A glutamate, set in a loop just after two valines, is the most distinctive residue of this site on an ACT domain-containing protein from Pseudonocardia. The binder is a nanobody, numbered sequentially along its chain.

Target sequence: MTVTLTRPAVAPRPVARDLVAQRRVTAYVGGGLDGALRVVAMLRGRMYRVHDLSVDVRDGVVESPVSATVSLTAAEADLLVERLRRMPVVVSADHG

Starting nanobody: EVQLVESGGGVVQPGRSLRLSCAASGFTFSDYTMHWVRQAPGKGLEWIGWINTRGKKNYNPSLKSLVTISRDDSTNTLYLQMNSLRAEDTAIYYCARGHRGRFIGEKHYWGKGTLVTVSS

Backbone model:
């Protein structure tokens, strides 16, 4: 769940595990742009509903973060993280 | 001061094998994921693979059958075994320090590289 820069009058409530909600995952990839493209292709090919995607590839940085905010239940987010961890280019992946 | 020093490069004939070493100092080697990367003349960087602190390793799929990464935490040394070398494997080979545990840091600690030339 995204937290605003200022606290709203009504604080966002925690997201129940069974609800489809926007949930963030981050993978750190080897291979720079090529590694990032492989993650993005997997997200597209499996038809994940991605609301936000960020990729930070820099010269001289061997592990590049790829973060996605995706409509998922908690169980589906767990599955996505495991799917990312099984990809050869993915060094590590986790929620958040 | 963090240092990574590659060695074992040189001129080798096609079809032969070569083992590169990367000596690490200035940090707790056993806490870090480590990477091998190469750069062929006139080409960009090509990621070879990584090995984590528990010995899990993964490779660039195009190189998987040709390379093996290992580490020896007792000597702070990372290794790259390359087999059936071809002319296109001519490159400068670098080791690089990856992440530590749950701490994802920006990577700018690279070795200076060791040149491997595969030539008749």
């Amino acid at each position: 769940m995204t937290v605003t820069l200022t606290r709203p009058a009504v604080a966002p409530r925690p997201v129940a595990r069974d609800l489809v909600a926007q949930r963030r995952v981050t993978a750190y990839v080897g291979g720079g742009l090529d590694g990032a493209l492989r993650v993005v292709a997997m997200l597209r090919g499996r038809m994940y509903r991605v609301h936000d995607l960020s990729v930070d590839v820099r010269d001289g940085v061997v592990e590049s973060p790829v973060s996605a905010t995706v409509s998922l239940t908690a169980a589906e987010a767990d599955l996505l993280v495991e799917r990312l961890r099984r990809m050869p280019v993915v060094v590590s992946a986790d929620h958040g | 001061e963090v240092q990574l020093v590659e060695s074992g490069g040189g001129v080798v004939q096609p079809g032969r094998s070569l083992r590169l070493s990367c000596a690490a100092s200035g940090f707790t080697f056993s806490d870090y994921t480590m990477h091998w990367v190469r750069q062929a003349p006139g080409k960009g960087l090509e990621w070879i693979g990584w090995i984590n602190t528990r010995g899990k390793k993964n490779y660039n799929p195009s190189l998987k059958s040709l390379v093996t990464i290992s580490r020896d935490d007792s000597t702070n040394t990372l290794y790259l075994q390359m087999n059936s070398l071809r002319a296109e494997d001519t490159a400068i080979y670098y080791c690089a320090r990856g992440h530590r545990g749950r701490f994802i840091g920006e990577k700018h600690y690279w070795g200076k590289g060791t040149l491997v030339t595969v030539s008749s």

Every verdict on binding, like every structure here, comes from prediction and not from measurement.

At the start, binder H35 and H99 hydrogen-bond to that glutamate, E63, while binder W47, W50 and N58 cover target P88 to V91. Replacements are always in the binder, and each candidate is built on the running best and compared with it.

## Positions 33 and 106

Problem: Binder T33 grazes target E63 and V91, and binder E106 has no stable partner. What does T33S/E106R do?

Solution: The pair is computed to be strongly favorable and becomes the running best. S33 hydrogen-bonds to target E63, and the pose shifts so that binder N52 and K56 bond to the target backbone. R106 sits near the like charge of target R58. The serine seems the likelier cause, but neither replacement is tested alone.

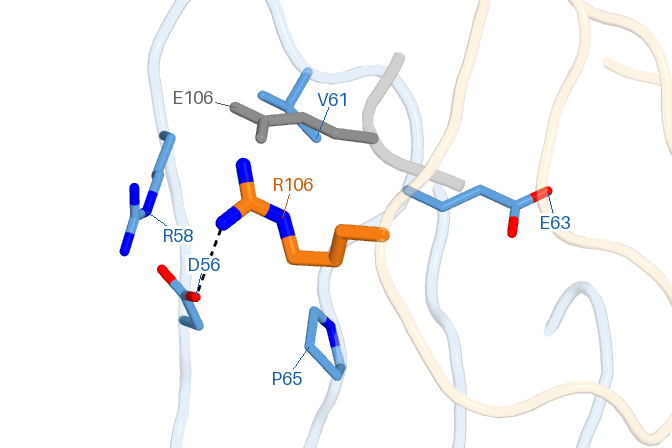
E106R, old side chain gray and new orange, with target D56, R58, V61, E63 and P65 in blue. Here and below, any dashes link polar atoms that lie close in one sampled model; the text follows the consensus of the predictions, so the two can differ.

## Position 99

Problem: Binder H99 lies against target Y28 and E63, with a backbone hydrogen bond to the latter. How does H99R fare?

Solution: It is computed to be strongly unfavorable. Arginine keeps those contacts, so they do not explain the drop, though binder N52 no longer rests on target V91.

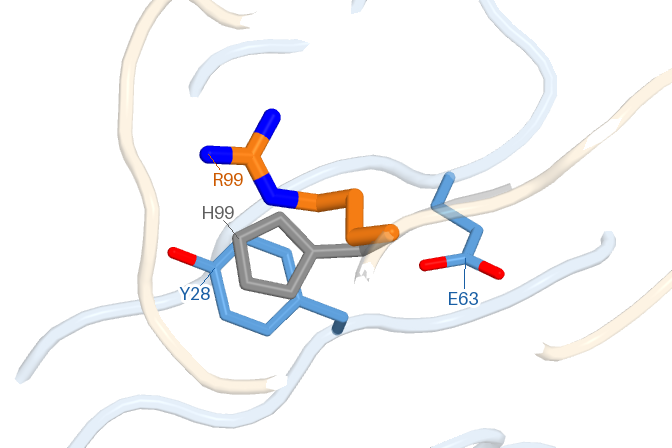
H99R beside target Y28 and E63.

## Position 33

Problem: Binder S33 hydrogen-bonds to target E63. What follows from S33L?

Solution: Leucine is computed to be unfavorable. It leans on target V91 instead, and the shifted pose costs binder N52 and K56 bonds to the target backbone. A very small polar side chain probably suits the neighboring carboxylate better.

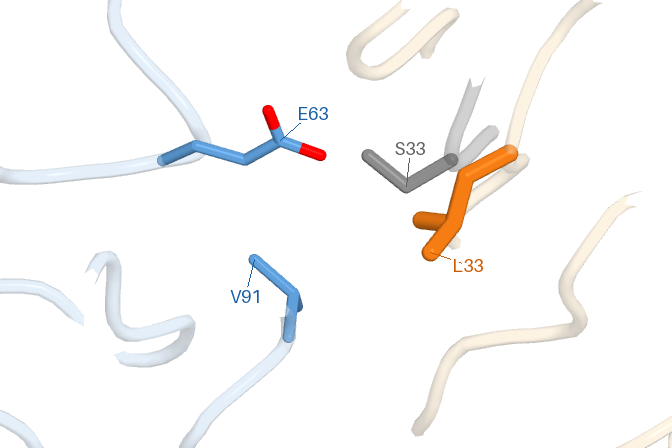
S33L with target E63 and V91.

## Proline at 105

Problem: Binder G105, in CDR3, makes no lasting target contact. Does G105P matter?

Solution: This candidate is computed to be unfavorable. Proline finds no partner either, and binder N52 loses its packing against target V91. The ring may restrict a loop shape that glycine allows.

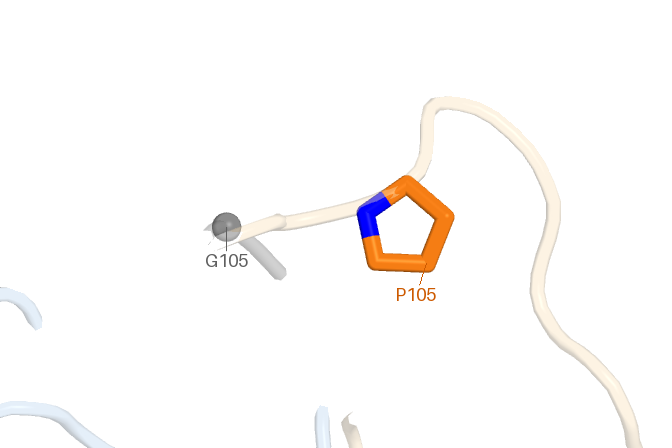
G105P, with the old binder laid onto the new pose and no target residue close enough to draw.

## Position 52

Problem: Binder N52, in CDR2, touches target V91 and hydrogen-bonds to its backbone. What about N52V?

Solution: The result is computed to be strongly unfavorable. Valine only brushes V91, and binder K56 loses its bond to the backbone of target M87. The amide, which can hydrogen-bond where valine cannot, likely anchors this loop.

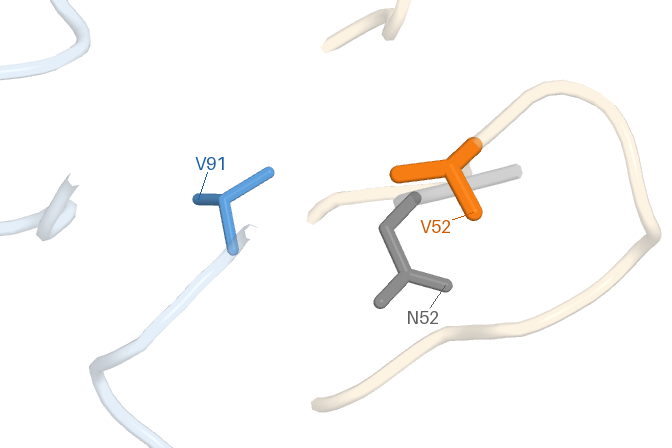
N52V next to target V91.

## Isoleucine at 108

Problem: Binder H108, in CDR3, rests on target V61. What does H108I change?

Solution: It is computed to be about neutral, and the running best stands. Isoleucine meets the same valine, suggesting that this contact needs no ring.

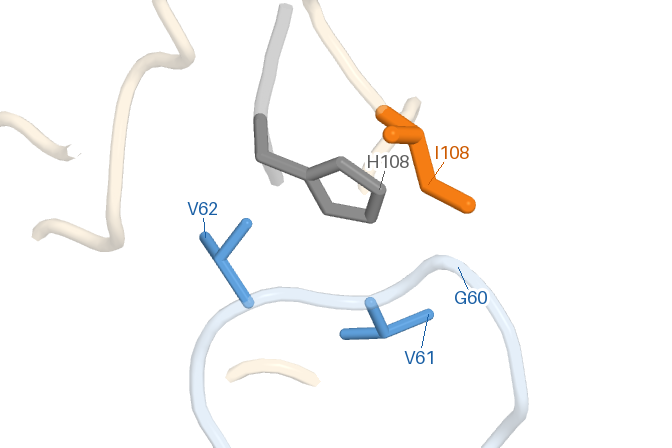
H108I with target G60, V61 and V62.

## Glutamine at 105

Problem: Binder G105 has no regular partner on the target. How does G105Q do?

Solution: Glutamine is computed to be unfavorable. It stays out of contact, while binder H99 gains a bond to target S92 and binder N52 loses packing against target V91. Since proline also loses ground, glycine's backbone freedom probably matters.

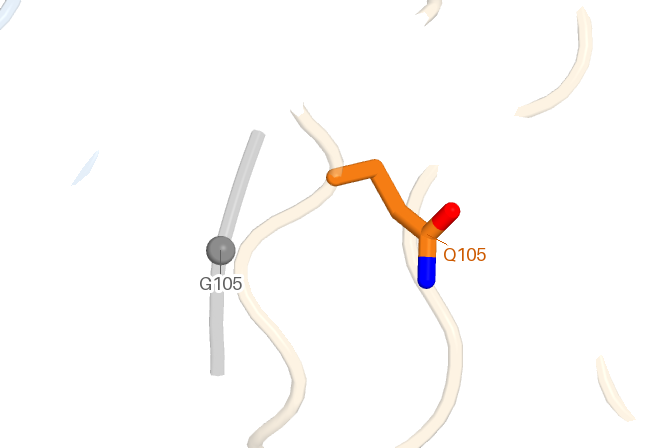
G105Q, with the old binder laid onto the new pose and no target residue in drawing range.

## Glutamate at 108

Problem: Binder H108 sits against target V61. What comes of H108E?

Solution: Computed to be favorable, it joins the running best. E108 touches target V61 and V62 and hydrogen-bonds to the V62 backbone. That extra hold, which isoleucine lacks, plausibly explains the gain.

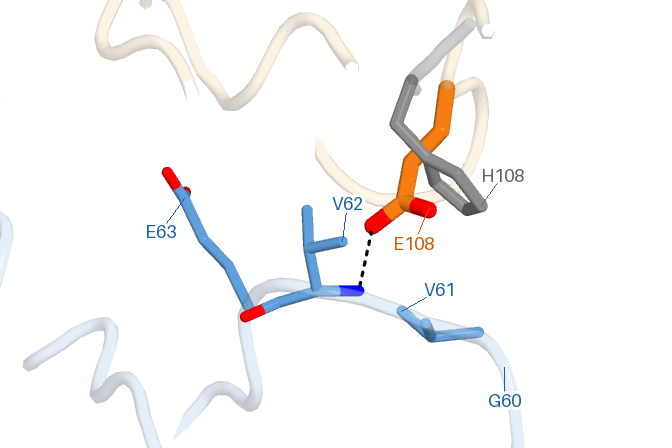
H108E along target G60 to E63.

## Positions 35, 50, 56 and 102

Problem: Binder H35 holds target V62 and E63, and binder W50 covers target V89 to V91. Binder K56 bonds to the target backbone at R85, M87 and V90, as binder R102 does at H95. What does H35V/W50T/K56F/R102Y yield?

Solution: The set is computed to be strongly unfavorable. No reliable pose emerges, perhaps because several anchors go at once, and no single replacement can be blamed.

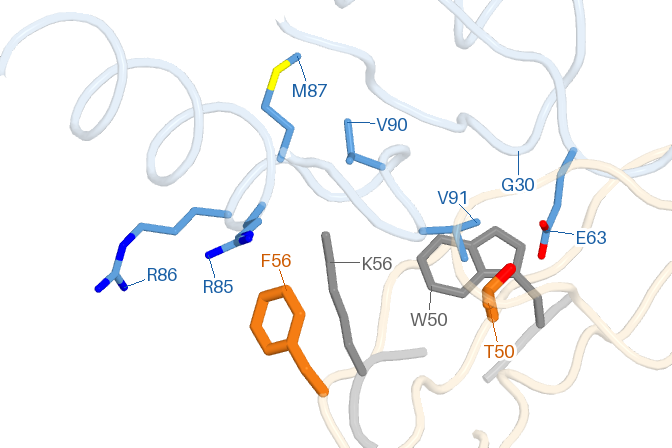
K56F and W50T with target residues including R85, M87, V90 and V91.

## Positions 35, 50, 58 and 98

Problem: Binder H35 and W50 hold the same target patches, binder N58 bonds to the backbone of target P88, and binder G98 skims target E63. How does H35M/W50V/N58Y/G98K compare?

Solution: This combination is computed to be strongly unfavorable. Its placement is too uncertain to read contacts from, though losing the histidine's bond and the broad tryptophan ring could contribute.

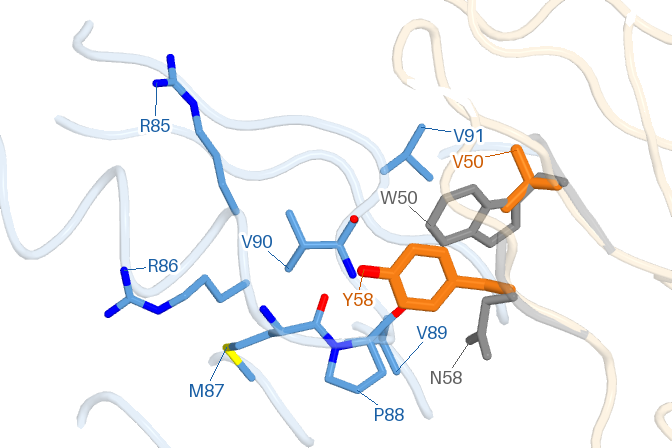
W50V and N58Y, laid onto the earlier design's pose, with target R85 to V91.

## Positions 33, 52, 57 and 98

Problem: Binder S33 and N52 bond to target E63 and V91 respectively, binder K57 has no steady partner, and binder G98 grazes E63. What does S33T/N52T/K57I/G98S bring?

Solution: Together they are computed to be strongly unfavorable. T33 trades its bond for contact with target V91, T52 disengages, and binder H99 loses its backbone bond to target E63. The broken polar network is a likely cause.

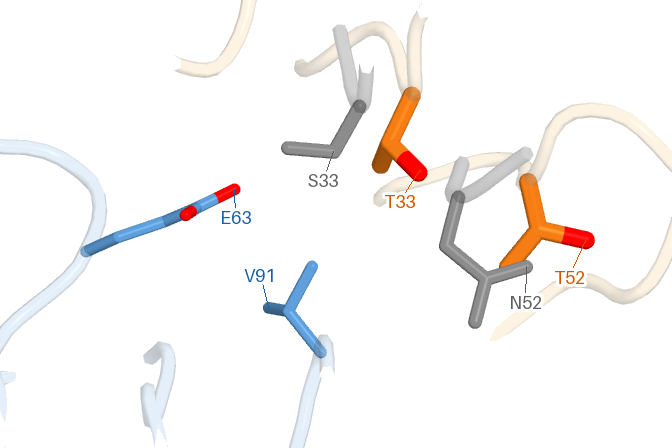
S33T and N52T with target E63 and V91.

## Position 99 with E108 present

Problem: Binder H99, still against target Y28, now bonds to target E63 through both side chain and backbone. What does H99R do here?

Solution: It is computed to be unfavorable. Arginine keeps the packing and backbone bond but lacks the side-chain bond, and binder W50 slips off target V89. These losses may contribute.

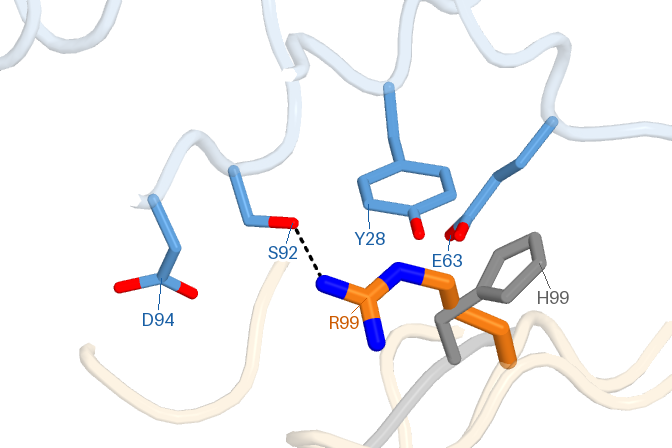
H99R with target Y28, E63, S92 and D94.

## Position 104

Problem: Binder I104 now has no consistent target contact. What is the effect of I104P?

Solution: The change is computed to be roughly neutral and is not kept. Proline merely brushes target Y28, so this side chain seems to contribute little.

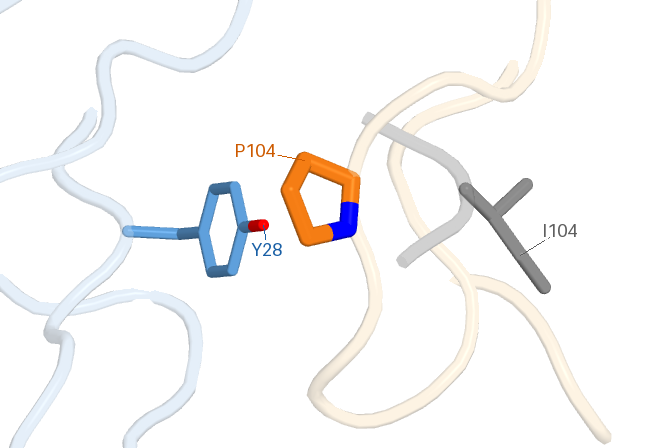
I104P near target Y28.

## Positions 33, 50, 102 and 108

Problem: Binder S33 bonds to target E63, and binder W50 covers target V89 to V91. Binder R102 meets target H95 and G96, while binder E108 holds target V61 and V62. What happens with S33D/W50R/R102Y/E108G?

Solution: The group is computed to be strongly unfavorable, with no dependable pose. Aspartate may repel target E63 and arginine may suit the valines poorly, but the four effects cannot be separated.

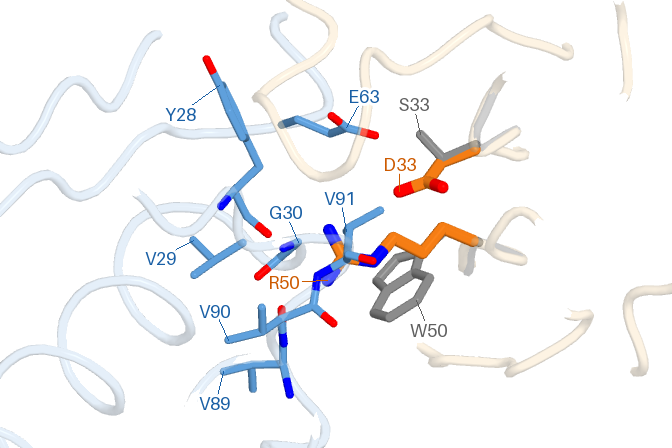
W50R and S33D, laid onto the earlier design's pose, with target residues including E63 and V89 to V91.

## Positions 54, 99, 101 and 104

Problem: Binder R54 and I104 lack steady partners, binder H99 engages target Y28 and E63, and binder G101 skims Y28. Where does R54E/H99R/G101P/I104P land?

Solution: This candidate is computed to be favorable and becomes the running best. R99 forms a salt bridge with target E63, while the other new residues make no lasting contact. Arginine alone loses ground, so context evidently matters. The prolines may shape CDR3 to position it, but that is untested.

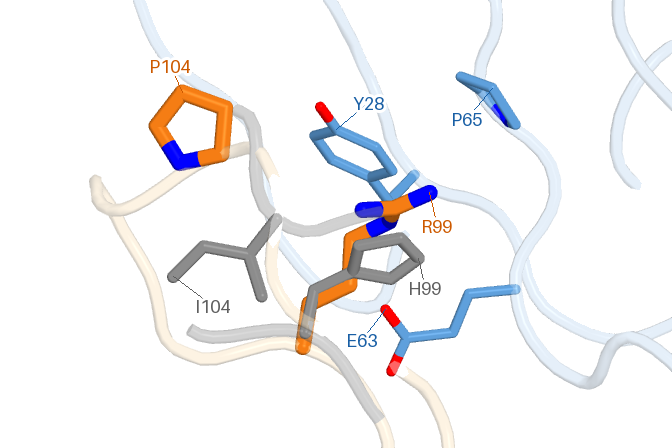
H99R and I104P with target Y28, E63 and P65.

## Positions 35 and 52

Problem: Binder H35 rests on target V62 and bonds to target E63, and binder N52 bonds to the backbone of target V91. How does H35D/N52F fare?

Solution: Computed to be strongly unfavorable, the pair gives no trustworthy placement. Aspartate would put a negative charge beside E63, and phenylalanine lacks the amide's hydrogen bonding, so either could be responsible.

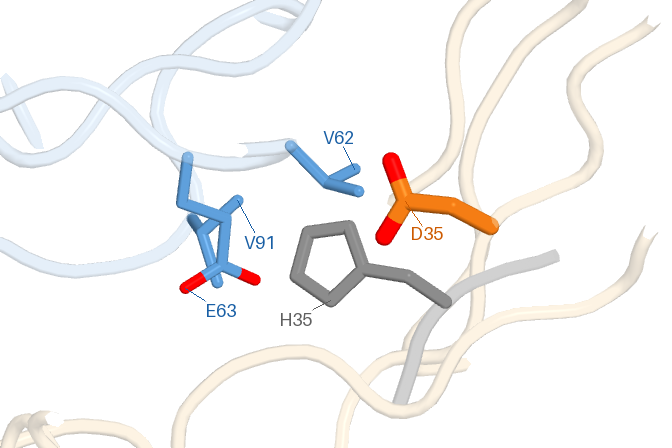
H35D with target V62, E63 and V91.

## Position 98

Problem: Binder G98 only skims target V62 and E63. What does G98K do?

Solution: Lysine is computed to be strongly unfavorable. It forms a salt bridge with target E63, but binder S33 and R99 each lose a hydrogen bond to that glutamate, and R99 leaves target Y28. The long side chain probably crowds an existing network.

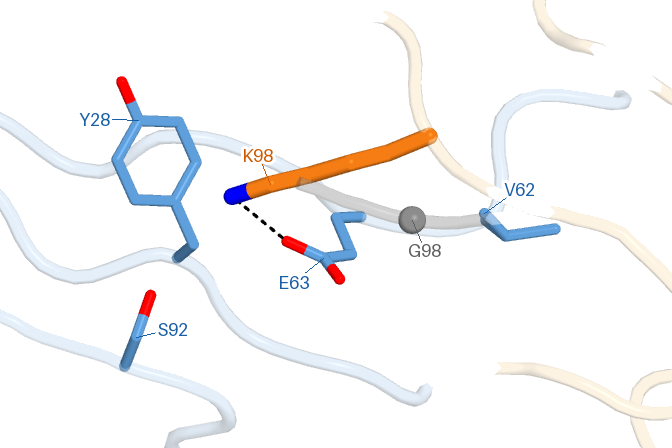
G98K with target Y28, V62, E63 and S92.

## Position 102

Problem: Binder R102, in CDR3, now lies against target D94 in a salt bridge. What follows from R102G?

Solution: Glycine is computed to be favorable and enters the running best. A backbone hydrogen bond to D94 replaces the salt bridge, and binder P101 settles on target S92. Removing the side chain may let the loop approach this strand more closely.

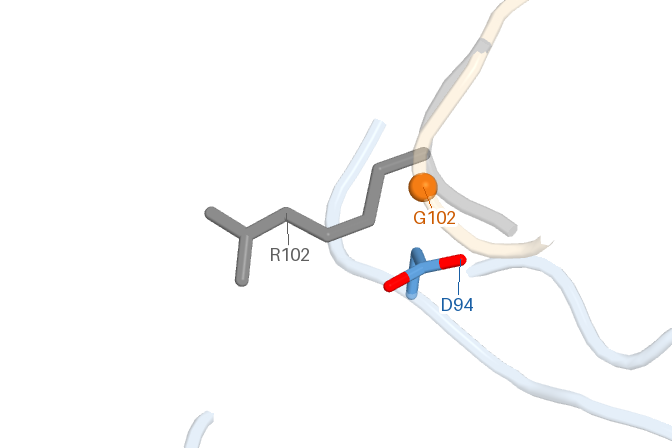
R102G beside target D94.

## Positions 52 and 58

Problem: Binder N52 and N58 bond to the target backbone at V91 and P88 respectively. How does N52R/N58T compare?

Solution: This pair is computed to be strongly unfavorable. Both bonds survive, T58 adds packing against target P88, and binder W47 reaches target G30, so the contacts do not explain the loss.

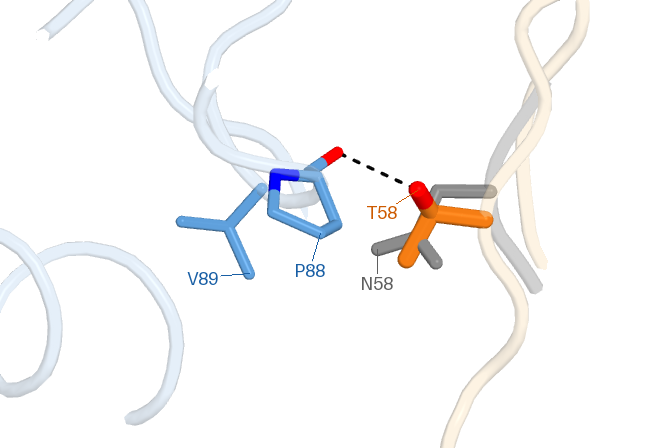
N58T with target P88 and V89.

## The overall best

The overall best carries T33S/R54E/H99R/G101P/R102G/I104P/E106R/H108E. Relative to the start it is computed to be strongly favorable, and its interface is confidently predicted.

Final nanobody: EVQLVESGGGVVQPGRSLRLSCAASGFTFSDYSMHWVRQAPGKGLEWIGWINTEGKKNYNPSLKSLVTISRDDSTNTLYLQMNSLRAEDTAIYYCARGRRPGFPGRKEYWGKGTLVTVSS

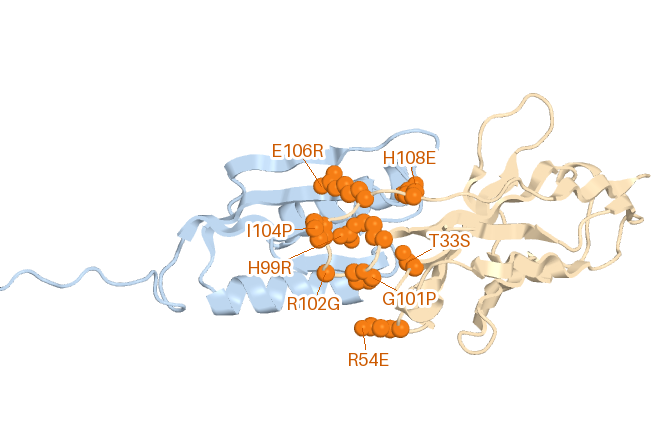
The final complex, target pale blue and binder pale orange, with side chains that differ from the start as orange spheres.

## What this target wants

The predictions favor a polar cluster around target E63: a small serine at binder 33, histidine at 35, and glycine leaving room at 98. Arginine at binder 99, which also lies on target Y28, is favored only alongside R54E/G101P/I104P. Binder E108 bonds to the backbone of the glutamate's loop, while binder W110 rests on target G60 and V62.

Along target R85 to V91, they favor a broad aromatic side chain at binder 50 over the valines, with binder N52, K56 and N58 bonding to the target backbone. In CDR3, they favor glycine at 102 and 105.

They disfavor bulk at binder 33 or 98 and valine at 52. Every combination that replaces binder H35, W50 or N52 also fares poorly, including those with aspartate at 33 or 35. A salt bridge is no guarantee of better predicted binding here, especially when it displaces existing hydrogen bonds.